The target is a 2'-5' RNA ligase superfamily protein from Actinomycetes.

Target sequence: MTDKPEWMWRHATELRNHWWWRPGWQIGTRFYAFHLAVGDCEELAILVARYQDAIGDMVGFDPIPREWLHLTMQGLAFVDDISPEDLASVVKATRAELARVEPFTLAFNLPLIRPEALVLVPEDVQPLNDLRNAVRSAIEKVLGQGTIDLGSTDFQPHVSFAYVNADRSATDAVTALEGVESTPAHFHVGTVPLIEMHRDNRMYEWRRIESMALRESTPSEPARR

Starting minibinder sequence: MTYERITLKERKRAIQRFREQGNEEGLKALDALFDMDDDFLGRTDAEFDAFEAMYDEIMAERR

Modelled complex:
């Protein structure tokens, strides 16, 4: 039984091609963002592979390679729309804000079918909301009030494991994914990278620019059940 | 490519204007665009229409 909002569990019924060009995007476009790179998490990689195997060679989906698995935290700017000085100041401010945020563990288990992607949704989004608000506050401190709508709470964090590449019904994907038995995968959040990303290859690919640590915790806290 | 870039400066002006207008759909669409929340832009036809309305309003201000 869950009291979760519909966006966390209600499957889309119609799927749409993900690979249209967003405003300002073309081959060669580069964009700075804060995200979580989750591909090094073995538990999550195994869980993703299980769902990708269930989709198999079904037409309409581009599986996401392990090295490009991510959870988007907050976009920042096109590389050529922010000065190097402002970028450095954002990094400094974000590092200071994130040092006050307690590390946490995310749990993922059940898939969700979104209109342009097949995703995993964290079971408890609240720590991610807090983390994102810290990043957003740091951005606004440097780039000015009104650069971010701090009042917005419509954050729907997810890890995509396949992108939709053609308009189609979701019905067969729902059936395939719901047939998978799984156990939760846990991902520890202790750092947040700033990355430079592109989608030249119909995939979000990046390099790390900086890595900012969350608050140092003592290991004296017992493991939670 | 059919959509032009929305700059940081334009985003700042649009947020202020949409707040003054009570345009919650425009604020939501703009925020998701800059978050690179790919699922938002691939949502229902209504959500895509909201994105296009937001985009058109911003582009109209350039004139």
């Amino acid at each position: 039984m869950t009291d979760k909002p519909e966006w966390m569990w209600r499957h889309a019924t119609e799927l749409r091609n993900h690979w249209w060009w967003r405003p300002g995007w073309q081959i060669g476009t580069r964009f700075y963002a804060f995200h979580l790179a989750v591909g090094d998490c073995e538990e999550l990689a195994i869980l993703v592979a299980r769902y990708q195997d269930a989709i198999g060679d079904m037409v309409g989906f581009d599986p996401i390679p392990r090295e490009w698995l991510h959870l988007t935290m907050q976009g920042l700017a096109f590389v050529d729309d922010i000065s190097p000085e402002d970028l450095a100041s954002v990094v400094k401010a974000t590092r200071a804000e994130l040092a006050r945020v307690e590390p946490f563990t995310l749990a993922f288990n059940l898939p969700l079918i979104r209109p342009e992607a097949l995703v995993l949704v964290p079971e408890d989004v609240q720590p991610l909301n807090d983390l994102r608000n810290a990043v957003r506050s740091a951005i606004e401190k440097v780039l000015g009030q009104g650069t971010i709508d701090l009042g917005s709470t419509d954050f729907q964090p997810h890890v995509s494991f396949a992108y939709v590449n053609a308009d189609r019904s979701a019905t067969d994907a729902v059936t395939a994914l719901e047939g998978v038995e799984s156990t939760p995968a846990h991902f520890h959040v202790g750092t947040v990278p700033l990355i430079e990303m592109h989608r030249d290859n119909r995939m979000y690919e990046w390099r790390r620019i900086e890595s900012m640590a969350l608050r140092e915790s003592t290991p004296s806290e017992p493991a939670r059940r | 490519m059919t959509y032009e870039r929305i700059t940081l400066k334009e985003r700042k002006r649009a947020i202020q204007r949409f707040r003054e207008q009570g345009n919650e759909e425009g604020l939501k669409a703009l925020d998701a665009l800059f978050d690179m929340d790919d699922d938002f832009l691939g949502r229902t036809d209504a959500e895509f229409d909201a994105f296009e309305a937001m985009y058109d309003e911003i582009m109209a201000e350039r004139r």

The structures and outcomes that follow are predictions from a structural model, and none has been verified by measurement.

What does I15→T + Q16→L do to the starting design's binding? It is predicted to strengthen it. In the binder's first helix, I15 lay against target I148, while Q16 had no steady partner. T15 now hydrogen-bonds to the backbone of target G146, and L16 rests against Q145 and G146. A small hydroxyl and a nonpolar neighbour plausibly suit this exposed loop backbone, though neither can be credited alone. Both are kept in the template, the best design so far, on which each new trial builds.

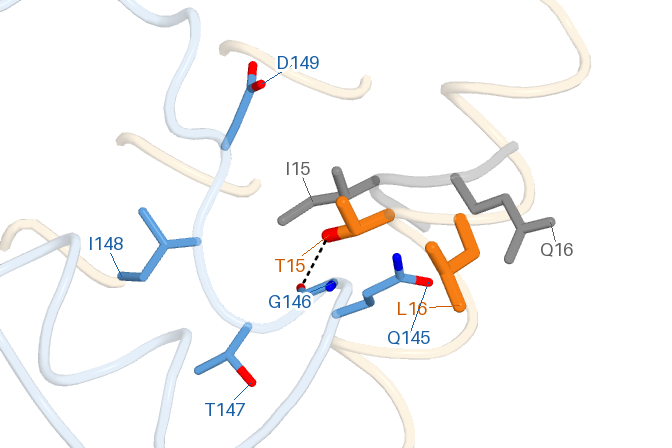
I15→T + Q16→L beside target Q145 to D149, with old side chains gray, new ones orange and target residues blue. Only one of the repeated predictions is pictured each time, with dashes for its possible hydrogen bonds; the text follows the consensus of the predictions, so the two can differ.

Does R11→D + G42→S make a better, worse or equivalent binder? A far worse one, by prediction, with no reliable placement on the target. Binder R11, in the first helix, had hydrogen-bonded to the backbone of target T147, whereas loop residue G42 only grazed the target. Aspartate lacks arginine's reach and hydrogen-bond donors, a possible cause, but the serine may also contribute.

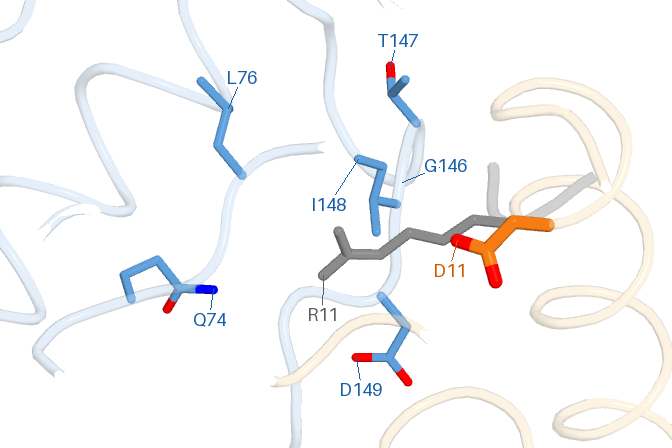
R11→D near target L76, T147 and D149.

Does R5→K + L41→Q sacrifice binding strength? No, predicted strength is preserved. In the binder's opening loop, lysine retains arginine's salt bridge to target D80 and its contact with F78. Q41, in a later loop, gives up leucine's contact with target W20 at no evident cost. The template is unchanged.

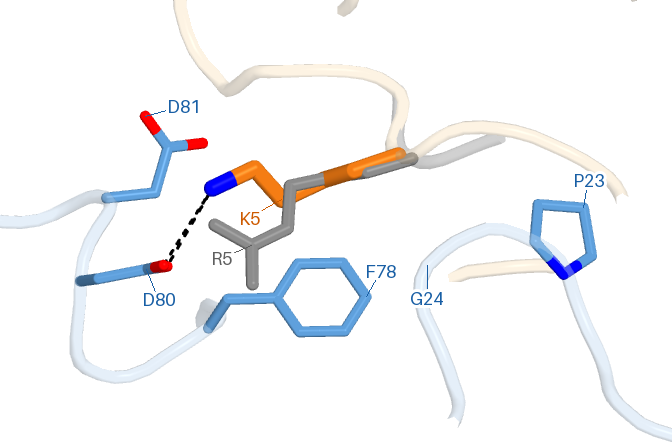
R5→K near target G24, F78 and D80.

How does the I6→Y + A32→F variant bind compared with the template? Far more weakly, the model predicts. Binder loop position 6 trades a glancing contact with target F78 for one with P23, and F32, in the second helix, loses alanine's slight touch on target R22. Elsewhere, backbone hydrogen bonds from binder Y3 to target G24 and binder L33 to target R22 disappear. The bulky rings may disturb the binder's seating, but their own contacts do not explain so large a loss.

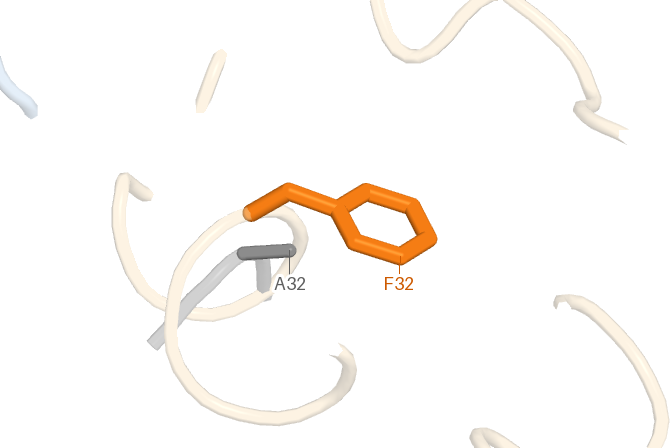
A32→F, with no target residue close enough to be drawn.

How does F40→L rate as a modification? Neutral for binding, most likely, so it is not adopted. The binder's loop phenylalanine leaned on target R22, while leucine finds no lasting partner. A salt bridge appears between binder D45 and target R16, so the ring's contact seems either minor or compensated.

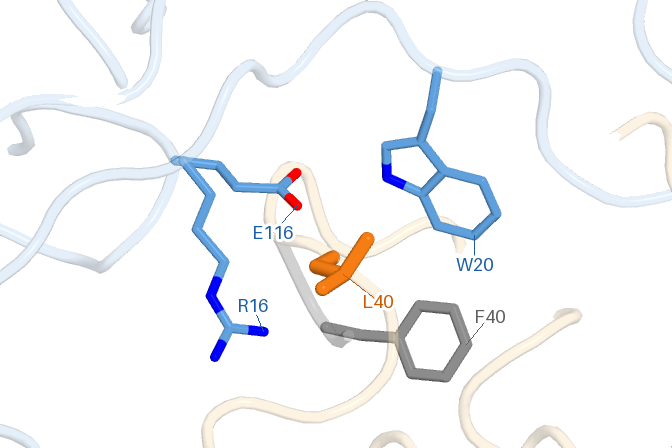
F40→L near target R16, W20 and E116, with the old binder laid onto the new pose.

Is R11→E + L27→M predicted to strengthen or weaken binding? To weaken it greatly. Binder E11 loses arginine's hydrogen bond to the target T147 backbone and brings a negative charge close to target D149. M27, in the second helix, loses leucine's faint contact with D149, and the whole binder shifts. Both acids tried at position 11 accompany large losses, suggesting that this site favors a positive hydrogen-bond donor, although neither was tried alone.

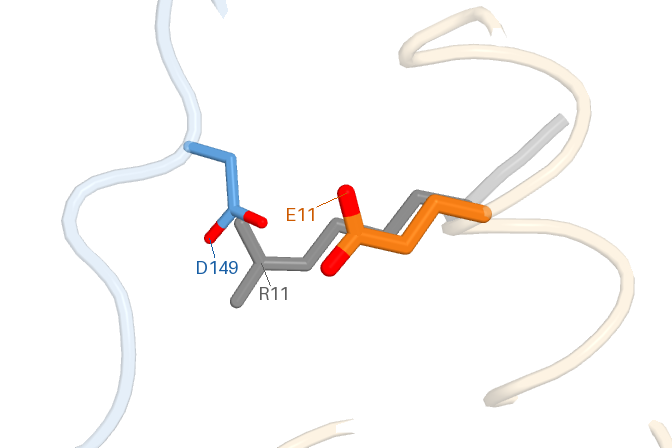
R11→E near target D149, with the old binder laid onto the new pose.

What does D35→S do to binding? It strengthens predicted binding. At the end of the binder's second helix, serine preserves the backbone hydrogen bond to target G75 and replaces the salt bridge to R132 with a hydrogen bond. Binder R11 also gains a bond to the target L76 backbone, and binder F34 meets target F31. A smaller, uncharged side chain may let this segment settle more closely, at less cost in shed water. S35 joins the template.

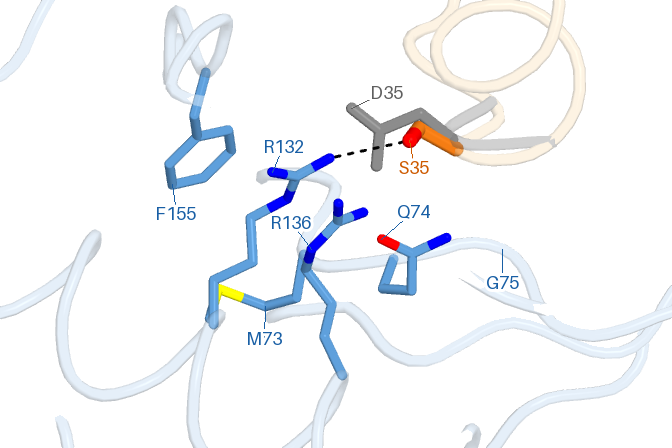
D35→S near target Q74, G75, R132 and R136.

Is the L41→S variant better, worse or equivalent? Equivalent, according to the model. This binder loop residue leaves target W20 and forms a backbone hydrogen bond with E116, while binder F40 takes up contact with W20. The loop appears to trade one arrangement for another, and the template keeps L41.

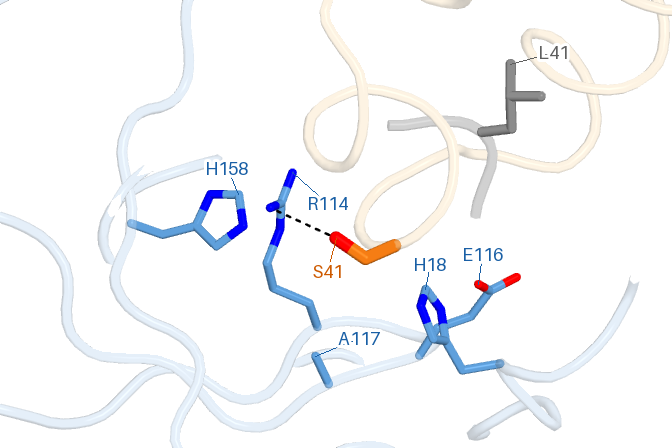
L41→S near target R114, E116 and A117, with the old binder laid onto the new pose.

Does D39→N cost any binding strength? No, computed strength holds. The binder's loop aspartate formed a salt bridge with target R114, and asparagine instead hydrogen-bonds to R114 and Q156. The charge seems dispensable, but removing it gains nothing, so D39 stays.

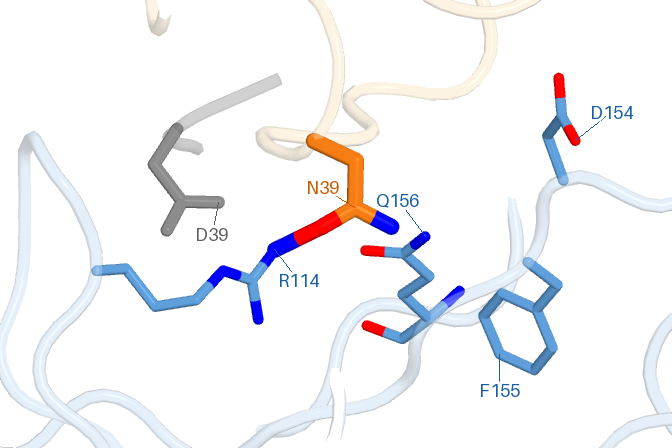
D39→N near target R114 and Q156, with the old binder laid onto the new pose.

How does the M36→P variant compare with the template? It is expected to bind more weakly. Just after the binder's second helix, methionine nestled among target W25, F31, G75 and M197. Proline loses G75 but keeps the others and adds backbone hydrogen bonds to target R22 and Y204. Farther off, binder Y3 loses its hold on target W20 and G24. The short, rigid ring probably fits this hydrophobic patch less well and constrains the loop.

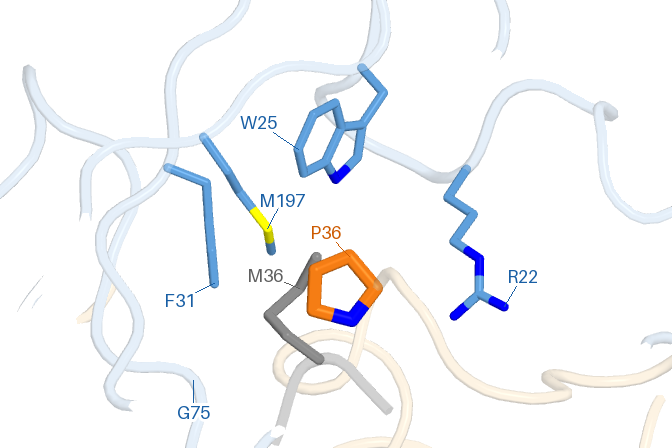
M36→P among target R22, W25, F31, G75 and M197.

How should we rate M36→P + D39→N? Harmful to binding, most likely. Binder P36 again touches the hydrophobic patch without reaching target G75, N39 has no stable partner in place of target R114, and binder S35 loses its backbone bond to G75. Given the separate trials of these substitutions, proline is the likelier cause.

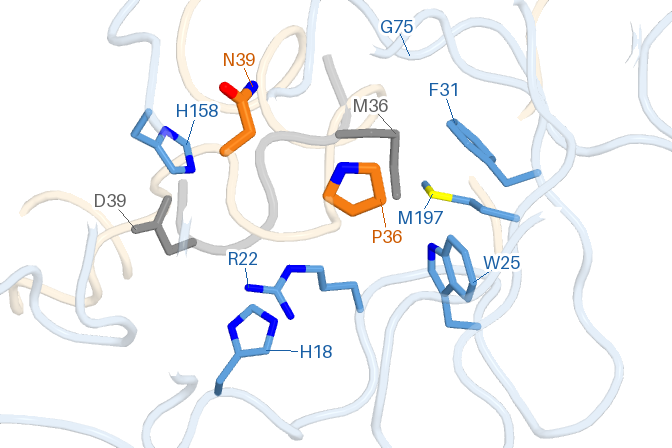
M36→P + D39→N near target W25, F31, H158 and M197.

Should T2→I + D39→N strengthen or weaken binding? Neither, as predicted binding stays about the same. Binder position 2, in the opening loop, has no consistent target contact with either side chain. N39 exchanges the salt bridge with target R114 for a hydrogen bond to H158, and its changing partners suggest a loosely specified site. Neither substitution is kept.

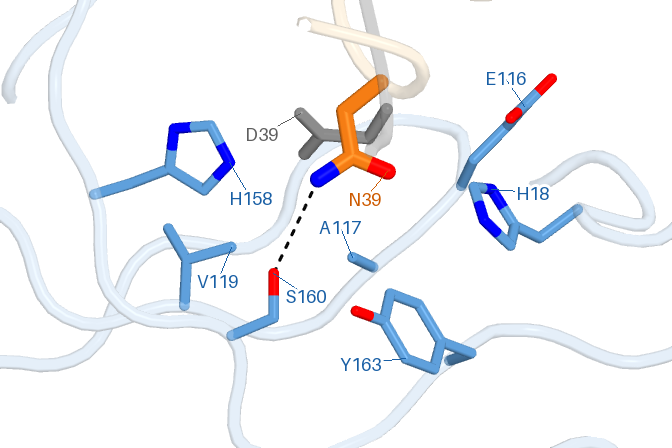
D39→N near target E116, H158 and Y163.

What does K28→R do to binding? Nothing notable, in the prediction. Either side chain reaches from the binder's second helix to form a salt bridge with target D154. A long, positive residue appears sufficient, and K28 remains.

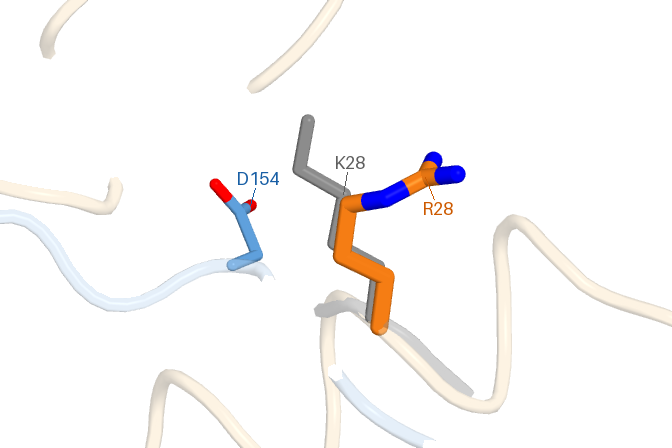
K28→R beside target D154.

Does R19→Q + L41→S give a better, worse or equivalent binder? An equivalent one, as modelled. In the binder's first helix, Q19 turns the salt bridge with target D149 into a hydrogen bond. Binder S41 again moves from target W20 to E116, with binder F40 covering W20. Each lost contact has a replacement, which may explain the tie, and the template stands.

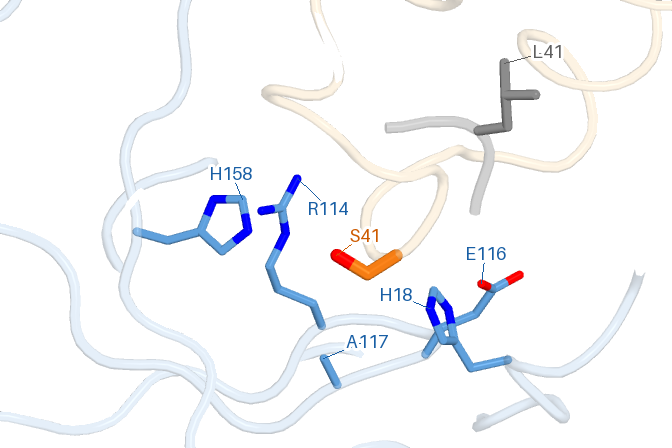
L41→S near target R114, E116 and A117, with the old binder laid onto the new pose.

Does T2→I sacrifice binding strength? No, it is predicted to be preserved. Neither threonine nor isoleucine engages the target steadily from the binder's tip, so the added hydrophobicity presumably has nothing to work on. T2 is retained.

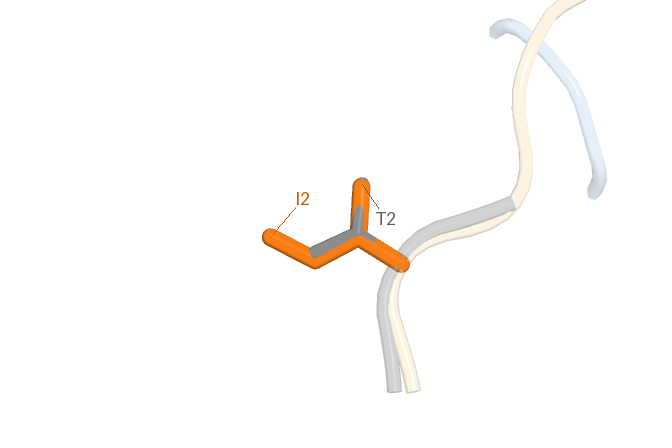
T2→I, with no target residue close enough to be drawn.

How does the R19→Q variant bind relative to the template? About equally, the model suggests. Glutamine again hydrogen-bonds to target D149 where arginine made a salt bridge, and binder L27 gains contact with D149. A neutral donor seems adequate here, though no better, so R19 stays.

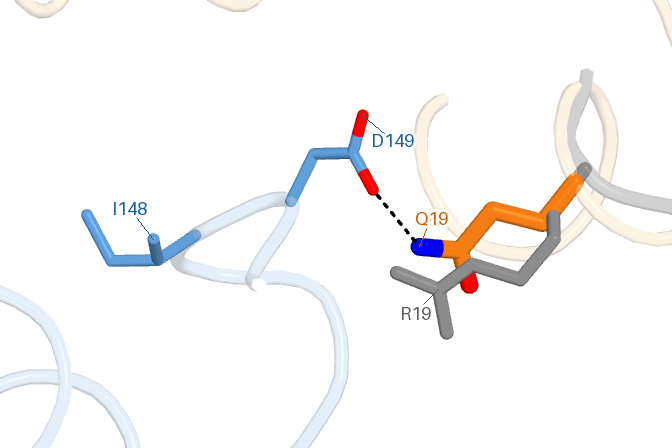
R19→Q beside target I148 and D149.

How does R5→K rate on its own? Neutral for binding, most likely, and it is not carried forward. Like arginine, the binder's lysine lies along target G24 and F78 and forms a salt bridge with D80. Both supply a long aliphatic stem and a positive tip, which probably makes them interchangeable.

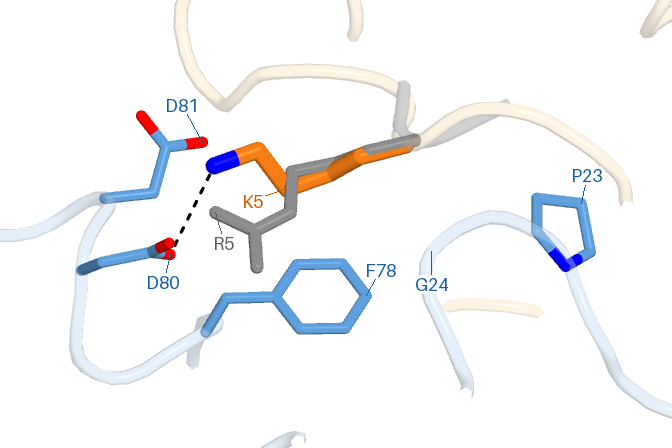
R5→K near target G24, F78 and D80.

The best design overall carries I15→T + Q16→L + D35→S. It is predicted to bind far better than the starting design, with a confidently modelled interface.

Final sequence: MTYERITLKERKRATLRFREQGNEEGLKALDALFSMDDDFLGRTDAEFDAFEAMYDEIMAERR

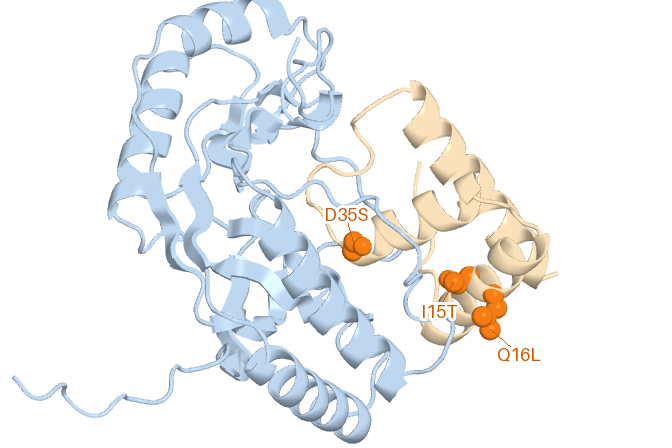
The final complex, with the target pale blue, the binder pale orange and the side chains that differ from the start as orange spheres.

What, then, does this target want from a binder? The predictions favor a first helix that engages the exposed backbone around target G146 and T147, with arginine at binder position 11 and the pairing of threonine at 15 with leucine at 16. They favor a small, neutral hydroxyl at binder position 35, beside target G75 and R132, followed by a flexible, hydrophobic methionine at 36 against target W25, F31 and M197. Binder Y3, F48 and F51 cover target W20 and P23, and binder D38 hydrogen-bonds to target H70 and Y163, although these positions were never varied.

Other sites look more forgiving. Lysine or arginine serves at binder positions 5 and 28, facing target D80 and D154. Neutral amides can replace the charges at binder positions 19 and 39, and positions 2, 40 and 41 tolerate the substitutions tried. The predictions argue against proline at 36 and, with less certainty about the individual cause, against acids at 11 and paired bulky aromatics at 6 and 32.